User: The target is a VapC45 PIN like domain-containing protein from Sphaerotilaceae, possibly a single domain of it: MALNLKFLFDNNLSPHLAAGMAEFSKTDVRVAQVVHLRSRFAANTPDEIWLPALATEGGWSIISCDQFKKTTAERELVRRHGLCVFVLDKQWAGKPFWEMSANFVTWWPTILGVAELTSKAAYRVPYKRQGQKTLEQIRA

The starting binder is an antibody Fv: VH: QVQLQESGPGLVKPSETLSLTCTVSGFSVSKNSLHWVRQAPGKGLEWLGVILYGGFALYNTPFTSRLTISVDTSKNQFSLKLSSVTAADTAVYYCARSIGDYFAHWGQGTLVTVSS VL: EIVLTQSPDFQSVTPKEKVTITCRASQSVRSHLHWYQQKPDQSPKLLIKHASTLISGIPSRFSGSGSGTDFTLTINSLEAEDAATYYCQQYYGMPATFGQGTKLEIK

This is the structural model for those sequences.
């Protein structure tokens, strides 16, 4: 039975990158959905609204390039609910679209591998992939 | 049909490196998440780590400094190297394939004894 | 780390009786809890995935239930071949962990 992995790109990432990854992911039976936040929620929807919605649905992994503002409530939602979060580190910021997007594609198989294994984790994704053999797990 | 089989030396001296290979058939090592799990004699199961689709490994915390899991796609094999072994590393070592978050297929296991 | 605690550690059981084994998780794993049987000198064998889904080829006397933190494996009419050690397992959160095991022996 094919896996049903679902990915959401948060508001600080390009909707074009999300759409591109959605199209590429049609070649992988493990992936059911890749969407951008704005396709599911109105612009500027607060994290306090969309995080619990995804946690309630289950099976979602979140791609973020923003340093999460970690309020006690937001940390508790991530910790208590089965969310897998991939946080692009600060070095991703300011890269031209094509450079950042090409680099993200090289990370995609690793992100899929983690999301396939576990429902509750948070990982930092460094910009520089060369020389990396594992991902840094962060506290949600 | 899916098969996994562990191989390697059954005896390793303390402080040396334990090295095992898992040979698989019926699926590709490059398209699967592949794990090592061990069981000390008379004890329970302990997950050691995984090598992911894409070639990155994740390790259980106590082993991060000593454990390397790698893949050889040309031989359809993946391997374990555990450095600086002690008697506490004596165990039956299993390779396993996960589907989602459960271990669907297991090798037969191989006993490795760490002794002088 | 999510700790799985099984109960009992050991049980001696008469054939044809009903056996219940529990697994308690230190935090919710929703329904992502799996059960394995390990007979002496054999590798573990998956019995039940996702709390209650019986694996193809496993006898229907085995069943599982539970969600969140409390899970139960049931053998409705124990047979001699069911003498084994049983483990629960999660990979809902990293790292993957197993319960300490429950050994069943036949009287």
């Amino acid at each position: 039975m094919a896996l049903n992995l679902k990915f959401l790109f948060d508001n600080n990432l390009s909707p074009h990158l999300a759409a591109g990854m959605a199209e590429f992911s049609k070649t992988d039976v493990r992936v059911a959905q890749v969407v951008h936040l704005r396709s599911r929620f109105a612009a500027n929807t607060p994290d306090e609204i969309w995080l619990p919605a995804l946690a309630t649905e289950g099976g979602w992994s979140i791609i973020s390039c923003d340093q999460f503002k970690k309020t006690t409530a937001e940390r508790e939602l991530v910790r208590r609910h089965g969310l897998c979060v991939f946080v692009l580190d600060k070095q991703w910021a300011g890269k031209p679209f094509w450079e950042m997007s090409a680099n993200f594609v090289t990370w995609w198989p690793t992100i899929l591998g983690v999301a396939e294994l576990t429902s509750k984790a948070a990982y930092r994704v460094p910009y520089k992939r060369q020389g990396q053999k594992t991902l840094e797990q962060i506290r949600a | 049909q899916v098969q996994l089989q562990e191989s390697g030396p059954g005896l390793v001296k303390p402080s040396e490196t334990l090295s095992l290979t898992c040979t698989v058939s019926g699926f590709s090592v490059s398209k699967n998440s592949l794990h090592w799990v061990r069981q000390a004699p008379g004890k329970g199961l302990e997950w050691l780590g995984v090598i992911l689709y894409g070639g990155f490994a994740l390790y259980n915390t106590p082993f991060t400094s000593r454990l390397t899991i790698s893949v050889d796609t040309s031989k359809n094999q993946f391997s374990l190297k555990l450095s600086s072994v002690t008697a506490a590393d004596t165990a039956v070592y299993y390779c396993a394939r996960s589907i989602g978050d459960y271990f669907a297929h297991w090798g037969q296991g191989t006993l490795v004894t760490v002794s002088s | 780390e999510i700790v799985l605690t099984q109960s009992p550690d050991f049980q001696s059981v008469t054939p044809k009786e009903k056996v219940t084994i529990t697994c308690r998780a230190s935090q919710s794993v929703r329904s992502h809890l799996h059960w394995y049987q390990q007979k002496p000198d054999q590798s573990p064998k998956l019995l039940i995935k996702h709390a209650s889904t019986l694996i193809s080829g496993i006898p229907s006397r085995f069943s599982g239930s539970g969600s969140g933190t409390d899970f139960t494996l049931t053998i409705n009419s124990l047979e001699a071949e069911d003498a084994a050690t049983y483990y629960c397992q999660q990979y809902y959160g990293m790292p993957a962990t197993f319960g300490q095991g429950t050994k069943l022996e036949i009287k």

Where do they meet?

Reply: VH sits against the target helix bearing P109, T110, G113 and L117, and its CDR-H2 reaches the target loop from R129 to T134. VL follows target T118, S119 and K120 with CDR-L3 and touches target A55 with CDR-L1. Numbering is sequential along each chain, with no antibody numbering scheme. Nothing here is measured: all structures and effects on binding are computed predictions.

User: What does VH F56->Y do in CDR-H2?

Reply: Predicted binding is much weaker than for the start. The phenylalanine nestles among target W107, T110, R129, Q132, K133 and T134, while the tyrosine variant cannot be placed reliably. Tyrosine adds only a hydroxyl, so this pocket may lack the room or a hydrogen-bond partner for it.

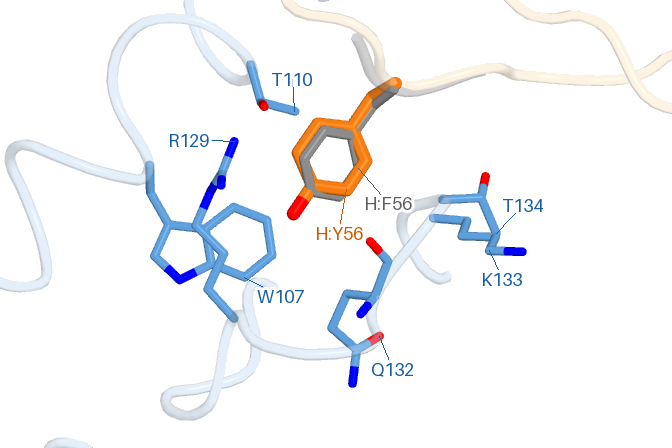
VH F56->Y overlaid on the earlier pose near target W107, T110 and R129, with the old side chain gray, the new one orange and target residues blue. In every panel, a dashed line is a polar contact in that particular model; a bond that most other predictions lack is treated as absent in the text.

User: And VH Y53->F + VL Y92->R, in CDR-H2 and CDR-L3?

Reply: Together they make predicted binding much weaker. VH Y53 rests on target R30 and P109, and VL Y92 lies against target S119 and K120 while its backbone hydrogen bonds to them and to T118. The variant has no dependable pose. Arginine beside target K120 could be repelled, but the two changes cannot be judged separately.

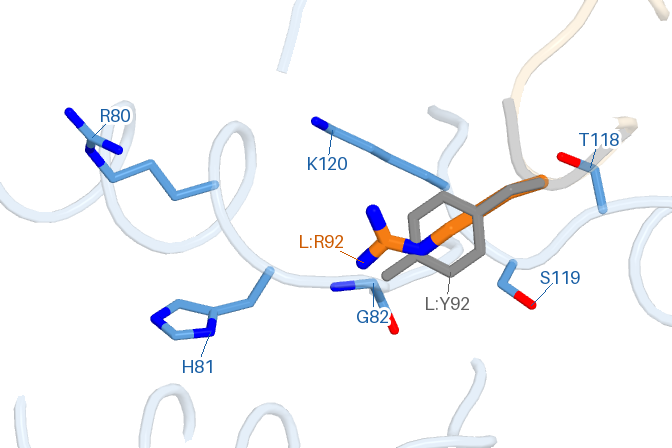
VL Y92->R superimposed on the earlier pose, with target G82, T118, S119 and K120.

User: What about VH V50->L in CDR-H2?

Reply: This variant is predicted to bind much more weakly. Valine touches target L117, and with leucine the binding arrangement becomes uncertain. Both are hydrophobic, which suggests a problem of shape: the longer side chain may crowd the helix.

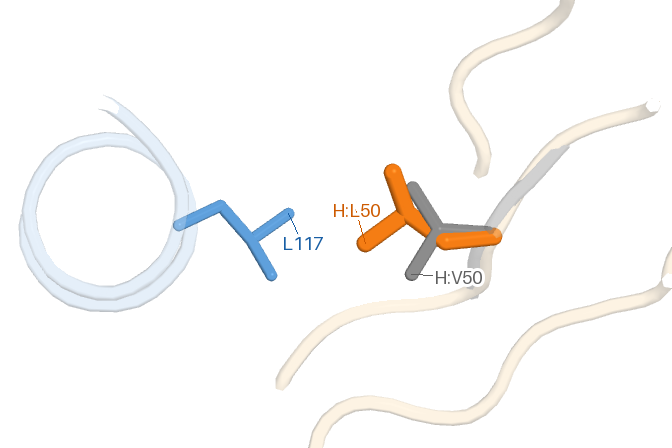
VH V50->L laid over the earlier pose beside target L117.

User: How does VL G93->P fare in CDR-L3?

Reply: Predicted binding is far weaker. Glycine only grazes target T118 and K120, and no trustworthy contacts emerge for proline. Proline restricts the backbone and removes an amide hydrogen, so it may distort the stretch where VL Y91 and Y92 hydrogen bond to the target.

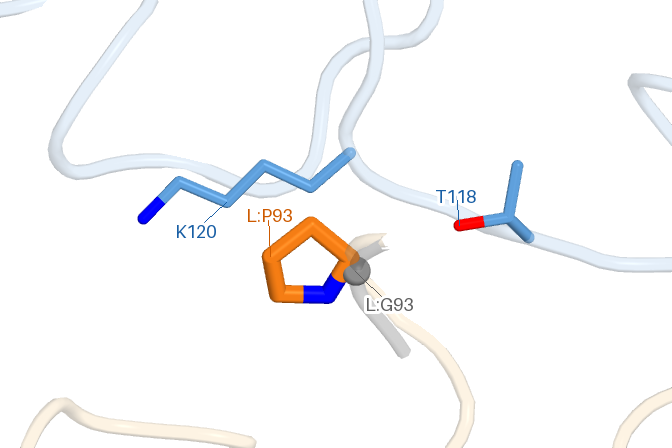
VL G93->P overlaid on the earlier pose near target T118 and K120.

User: And VH A57->T in CDR-H2?

Reply: It also gives much weaker predicted binding. The alanine's backbone hydrogen bonds to the backbone of target K133 and to T134, whereas the variant's placement is unresolved. Such bonds need a close approach, which a branched threonine might obstruct.

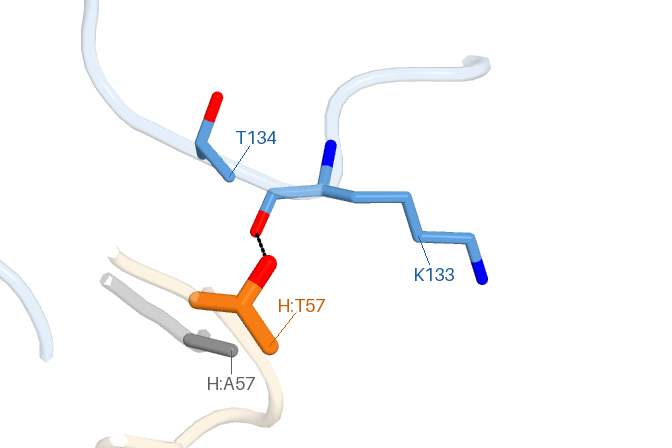
VH A57->T with target K133 and T134.

User: What happens with VL R30->E in CDR-L1?

Reply: Predicted binding becomes much weaker, so the start remains the best design so far. Arginine hydrogen bonds to the backbone of target A55, and the glutamate variant settles into no reliable pose. A negative carboxylate cannot donate that bond and may be repelled by backbone carbonyl oxygens.

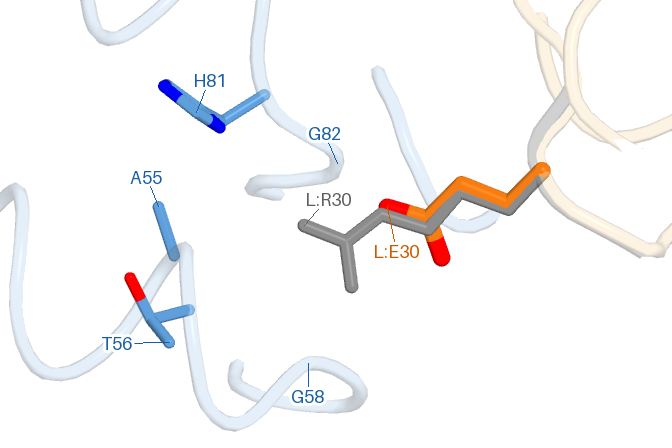
VL R30->E set on the earlier pose near target A55, T56 and G58.

User: What about VL Y91->F in CDR-L3?

Reply: Predicted binding is much stronger, and this becomes the best design so far. Phenylalanine keeps the packing against target L117 and the backbone hydrogen bond to target T118. It no longer packs against T118, and VH L52 loses touch with target L117, so the contacts alone do not explain the gain. Perhaps the tyrosine hydroxyl is costly to bury in these hydrophobic surroundings.

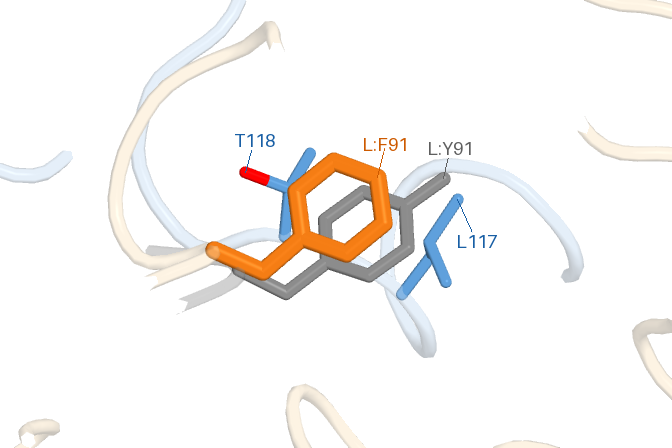
VL Y91->F beside target L117 and T118.

User: With VL F91 carried forward, what does VL R30->S do?

Reply: It makes predicted binding weaker and is not kept. The hydrogen bond to the backbone of target A55 disappears, and serine finds no lasting contact in its place. Its hydroxyl can donate a bond but probably cannot reach that far.

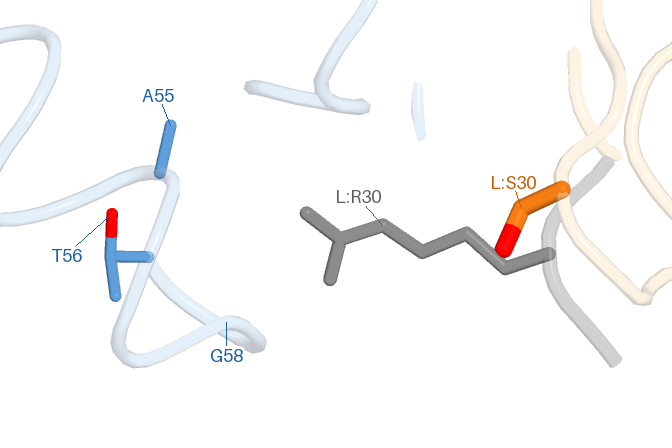
VL R30->S with target A55, T56 and G58.

User: And VL F91->L?

Reply: Predicted binding is about the same, so phenylalanine stays. Leucine preserves both the contact with target L117 and the backbone hydrogen bond to target T118. Elsewhere, VH L52 gains packing against target V114, and VL M94 against target T118. The position appears to need a nonpolar side chain, with the aromatic ring optional.

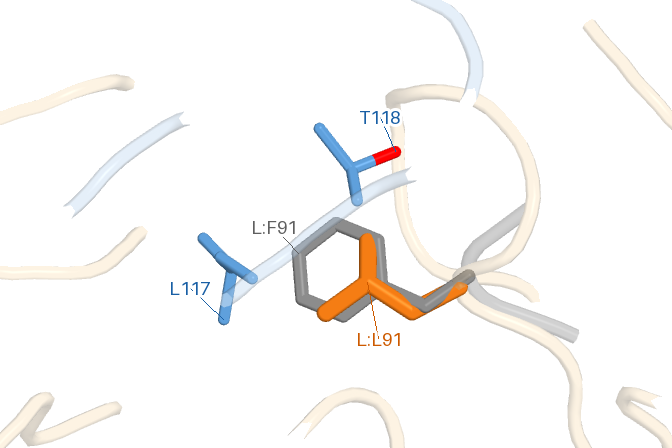
VL F91->L beside target L117 and T118.

User: How does VH F56->I fare?

Reply: Much stronger predicted binding makes this the best design so far. Isoleucine touches the same target residues as phenylalanine: W107, T110, R129, Q132, K133 and T134. The differences appear on either side, where the VH G54 backbone gains a hydrogen bond to target R129 and VH L58 meets target L135. A more compact hydrophobic group may let CDR-H2 seat better, which would also fit the poor result for the larger tyrosine.

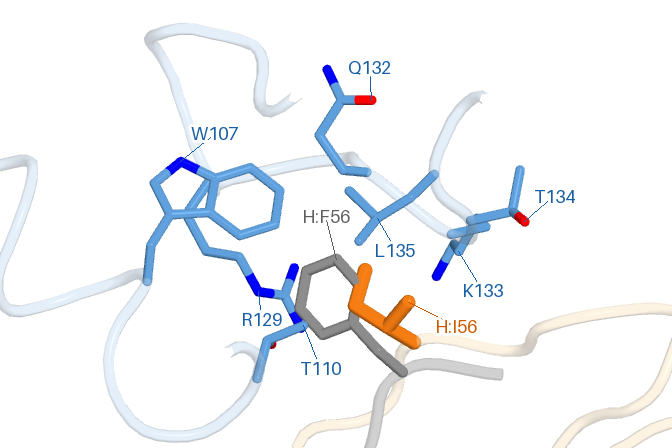
VH F56->I among target W107, T110, R129 and Q132 through L135.

User: Keeping VH I56, what about VH H35->L + VH L52->W, in CDR-H1 and CDR-H2?

Reply: For this pair, predicted binding is much weaker. Beforehand, VH H35 contacts target L117 and VH L52 lies against target G113; afterwards, the complex is too uncertain to read. Tryptophan may be too bulky against the helix, or losing histidine may disturb the surface around L117, but neither change is tested alone.

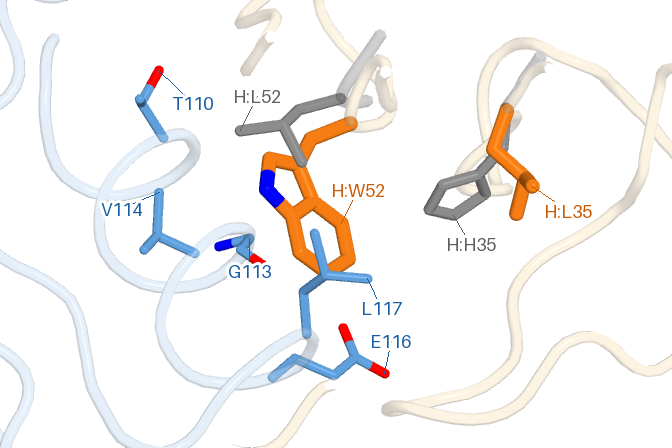
VH H35->L + VH L52->W overlaid on the earlier pose near target G113, V114 and L117.

User: And VH V50->L + VH I56->T?

Reply: Predicted binding is again far weaker. The valine contacts target L117 and the isoleucine fills the pocket by target W107 and T110, but their replacements yield no credible pose. Threonine's smaller, more polar side chain might suit that pocket poorly. However, VH V50->L is already very damaging alone in the starting design, so threonine's share is unknown.

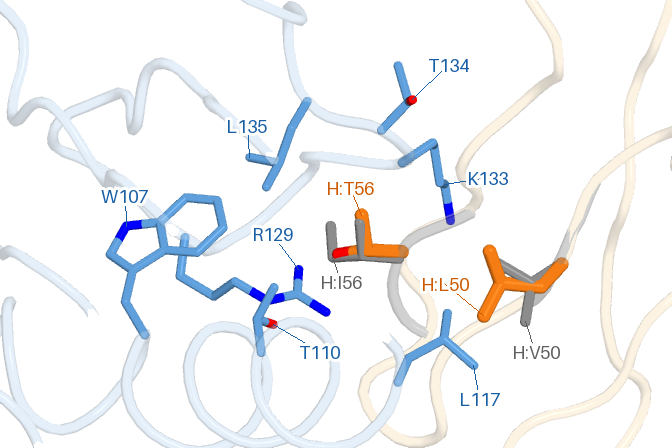
VH V50->L + VH I56->T superimposed on the earlier pose, with target W107, T110, L117 and R129.

User: What do VH S33->H + VH G54->D do, in CDR-H1 and CDR-H2?

Reply: They make predicted binding stronger, and both enter the best design so far. VH S33 has no persistent target contact at this stage, whereas histidine reaches target G113, E116 and L117 and hydrogen bonds to E116. Aspartate retains glycine's backbone bond to target R129, adds a salt bridge with it, and both touches and hydrogen bonds to target T110.

VH Y53 also trades a hydrogen bond to target E116 for one to the backbone of target P109, and gains packing against target R30 and P109. Both new side chains plausibly help by meeting polar partners, though the credit cannot be divided.

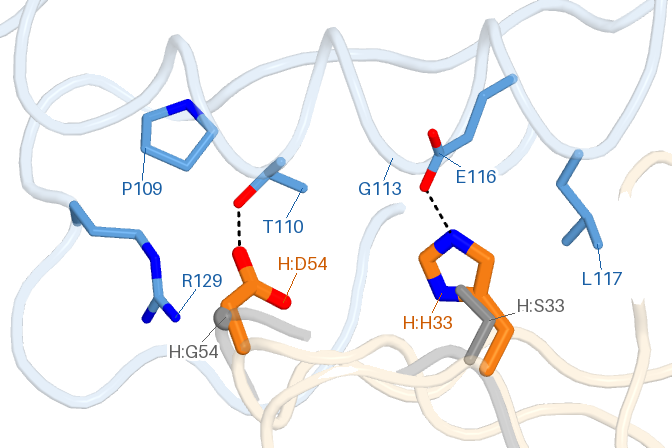
VH S33->H + VH G54->D with target T110, G113, E116, L117 and R129.

User: On that design, what does VL R30->K do?

Reply: Predicted binding is essentially unchanged, and arginine stays. Here arginine hydrogen bonds to the backbones of target A55 and T56, while lysine keeps only the bond to A55. VH D54 also gains a bond to the backbone of target T110. Given the serine and glutamate results, a long, positive donor seems to be what matters.

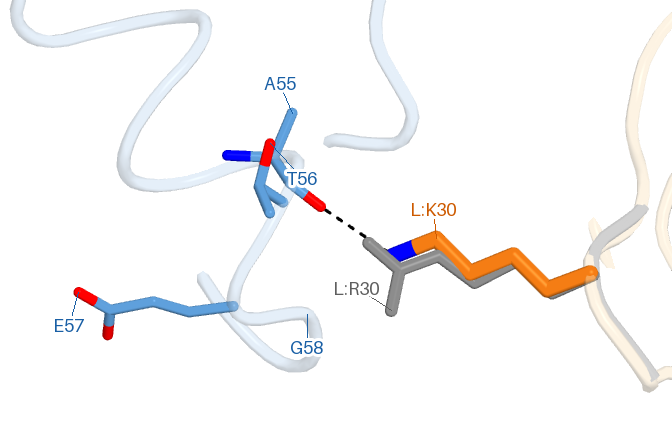
VL R30->K near target A55, T56, E57 and G58.

User: What about VL G93->E?

Reply: It leaves predicted binding about level, so glycine is retained. Where glycine hardly meets the target, glutamate lies against target K120 and forms a salt bridge with it. VH D54 gains a bond to the target T110 backbone, but VL Q27 loses its hydrogen bond to K120. Exchanging one partner of that lysine for another may bring little net benefit.

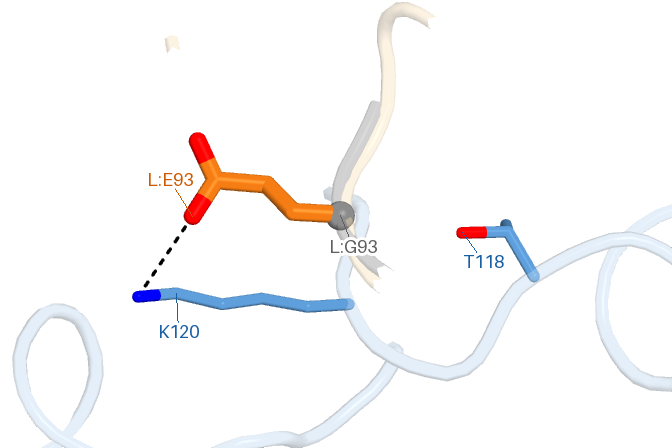
VL G93->E beside target T118 and K120.

User: And VH L34->V in CDR-H1?

Reply: There is no appreciable difference in predicted binding, and the change is not carried forward. Neither side chain makes a sustained target contact, probably because this position faces into VH. The neighbouring VH H33 loses its packing against target L117 at no evident cost.

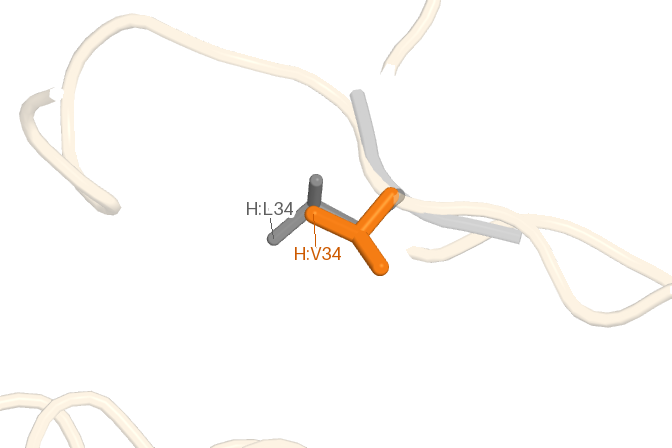
VH L34->V, with no target residue close enough to be drawn.

User: Which design is best overall?

Reply: The one combining VH S33->H + VH G54->D + VH F56->I + VL Y91->F, whose predicted binding is much stronger than the start's and whose interface is modelled with confidence. Its sequence is: VH: QVQLQESGPGLVKPSETLSLTCTVSGFSVSKNHLHWVRQAPGKGLEWLGVILYDGIALYNTPFTSRLTISVDTSKNQFSLKLSSVTAADTAVYYCARSIGDYFAHWGQGTLVTVSS VL: EIVLTQSPDFQSVTPKEKVTITCRASQSVRSHLHWYQQKPDQSPKLLIKHASTLISGIPSRFSGSGSGTDFTLTINSLEAEDAATYYCQQFYGMPATFGQGTKLEIK

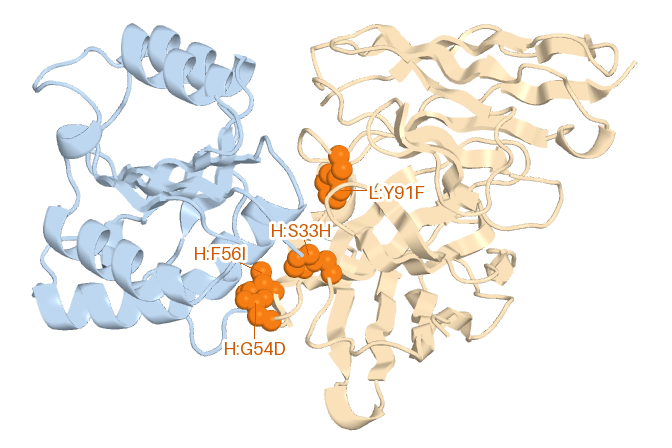
The whole final complex, with the target pale blue, the binder pale orange and the side chains that differ from the start as orange spheres.

User: What does this target want from a binder?

Reply: The predictions favor a snug, largely nonpolar surround for target L117, with valine at VH 50 and phenylalanine or leucine at VL 91, alongside VH H35. In the pocket by target T110 and R129, they prefer isoleucine at VH 56 to either aromatic residue tried. They also favor VH H33 and D54 as a pair, facing target E116 and R129 respectively, and arginine or lysine at VL 30 to reach the backbone of target A55.

Backbone hydrogen bonds from VH A57 and VL Y92 anchor the modelled interface on the target's loops, and the predictions disfavor threonine at VH 57 and proline at VL 93, at or beside those anchors. They also argue against tyrosine at VH 56 or VL 91, leucine at VH 50, and a short or acidic residue at VL 30. VH Y53->F + VL Y92->R and VH H35->L + VH L52->W are disfavored as pairs, with their individual effects unknown.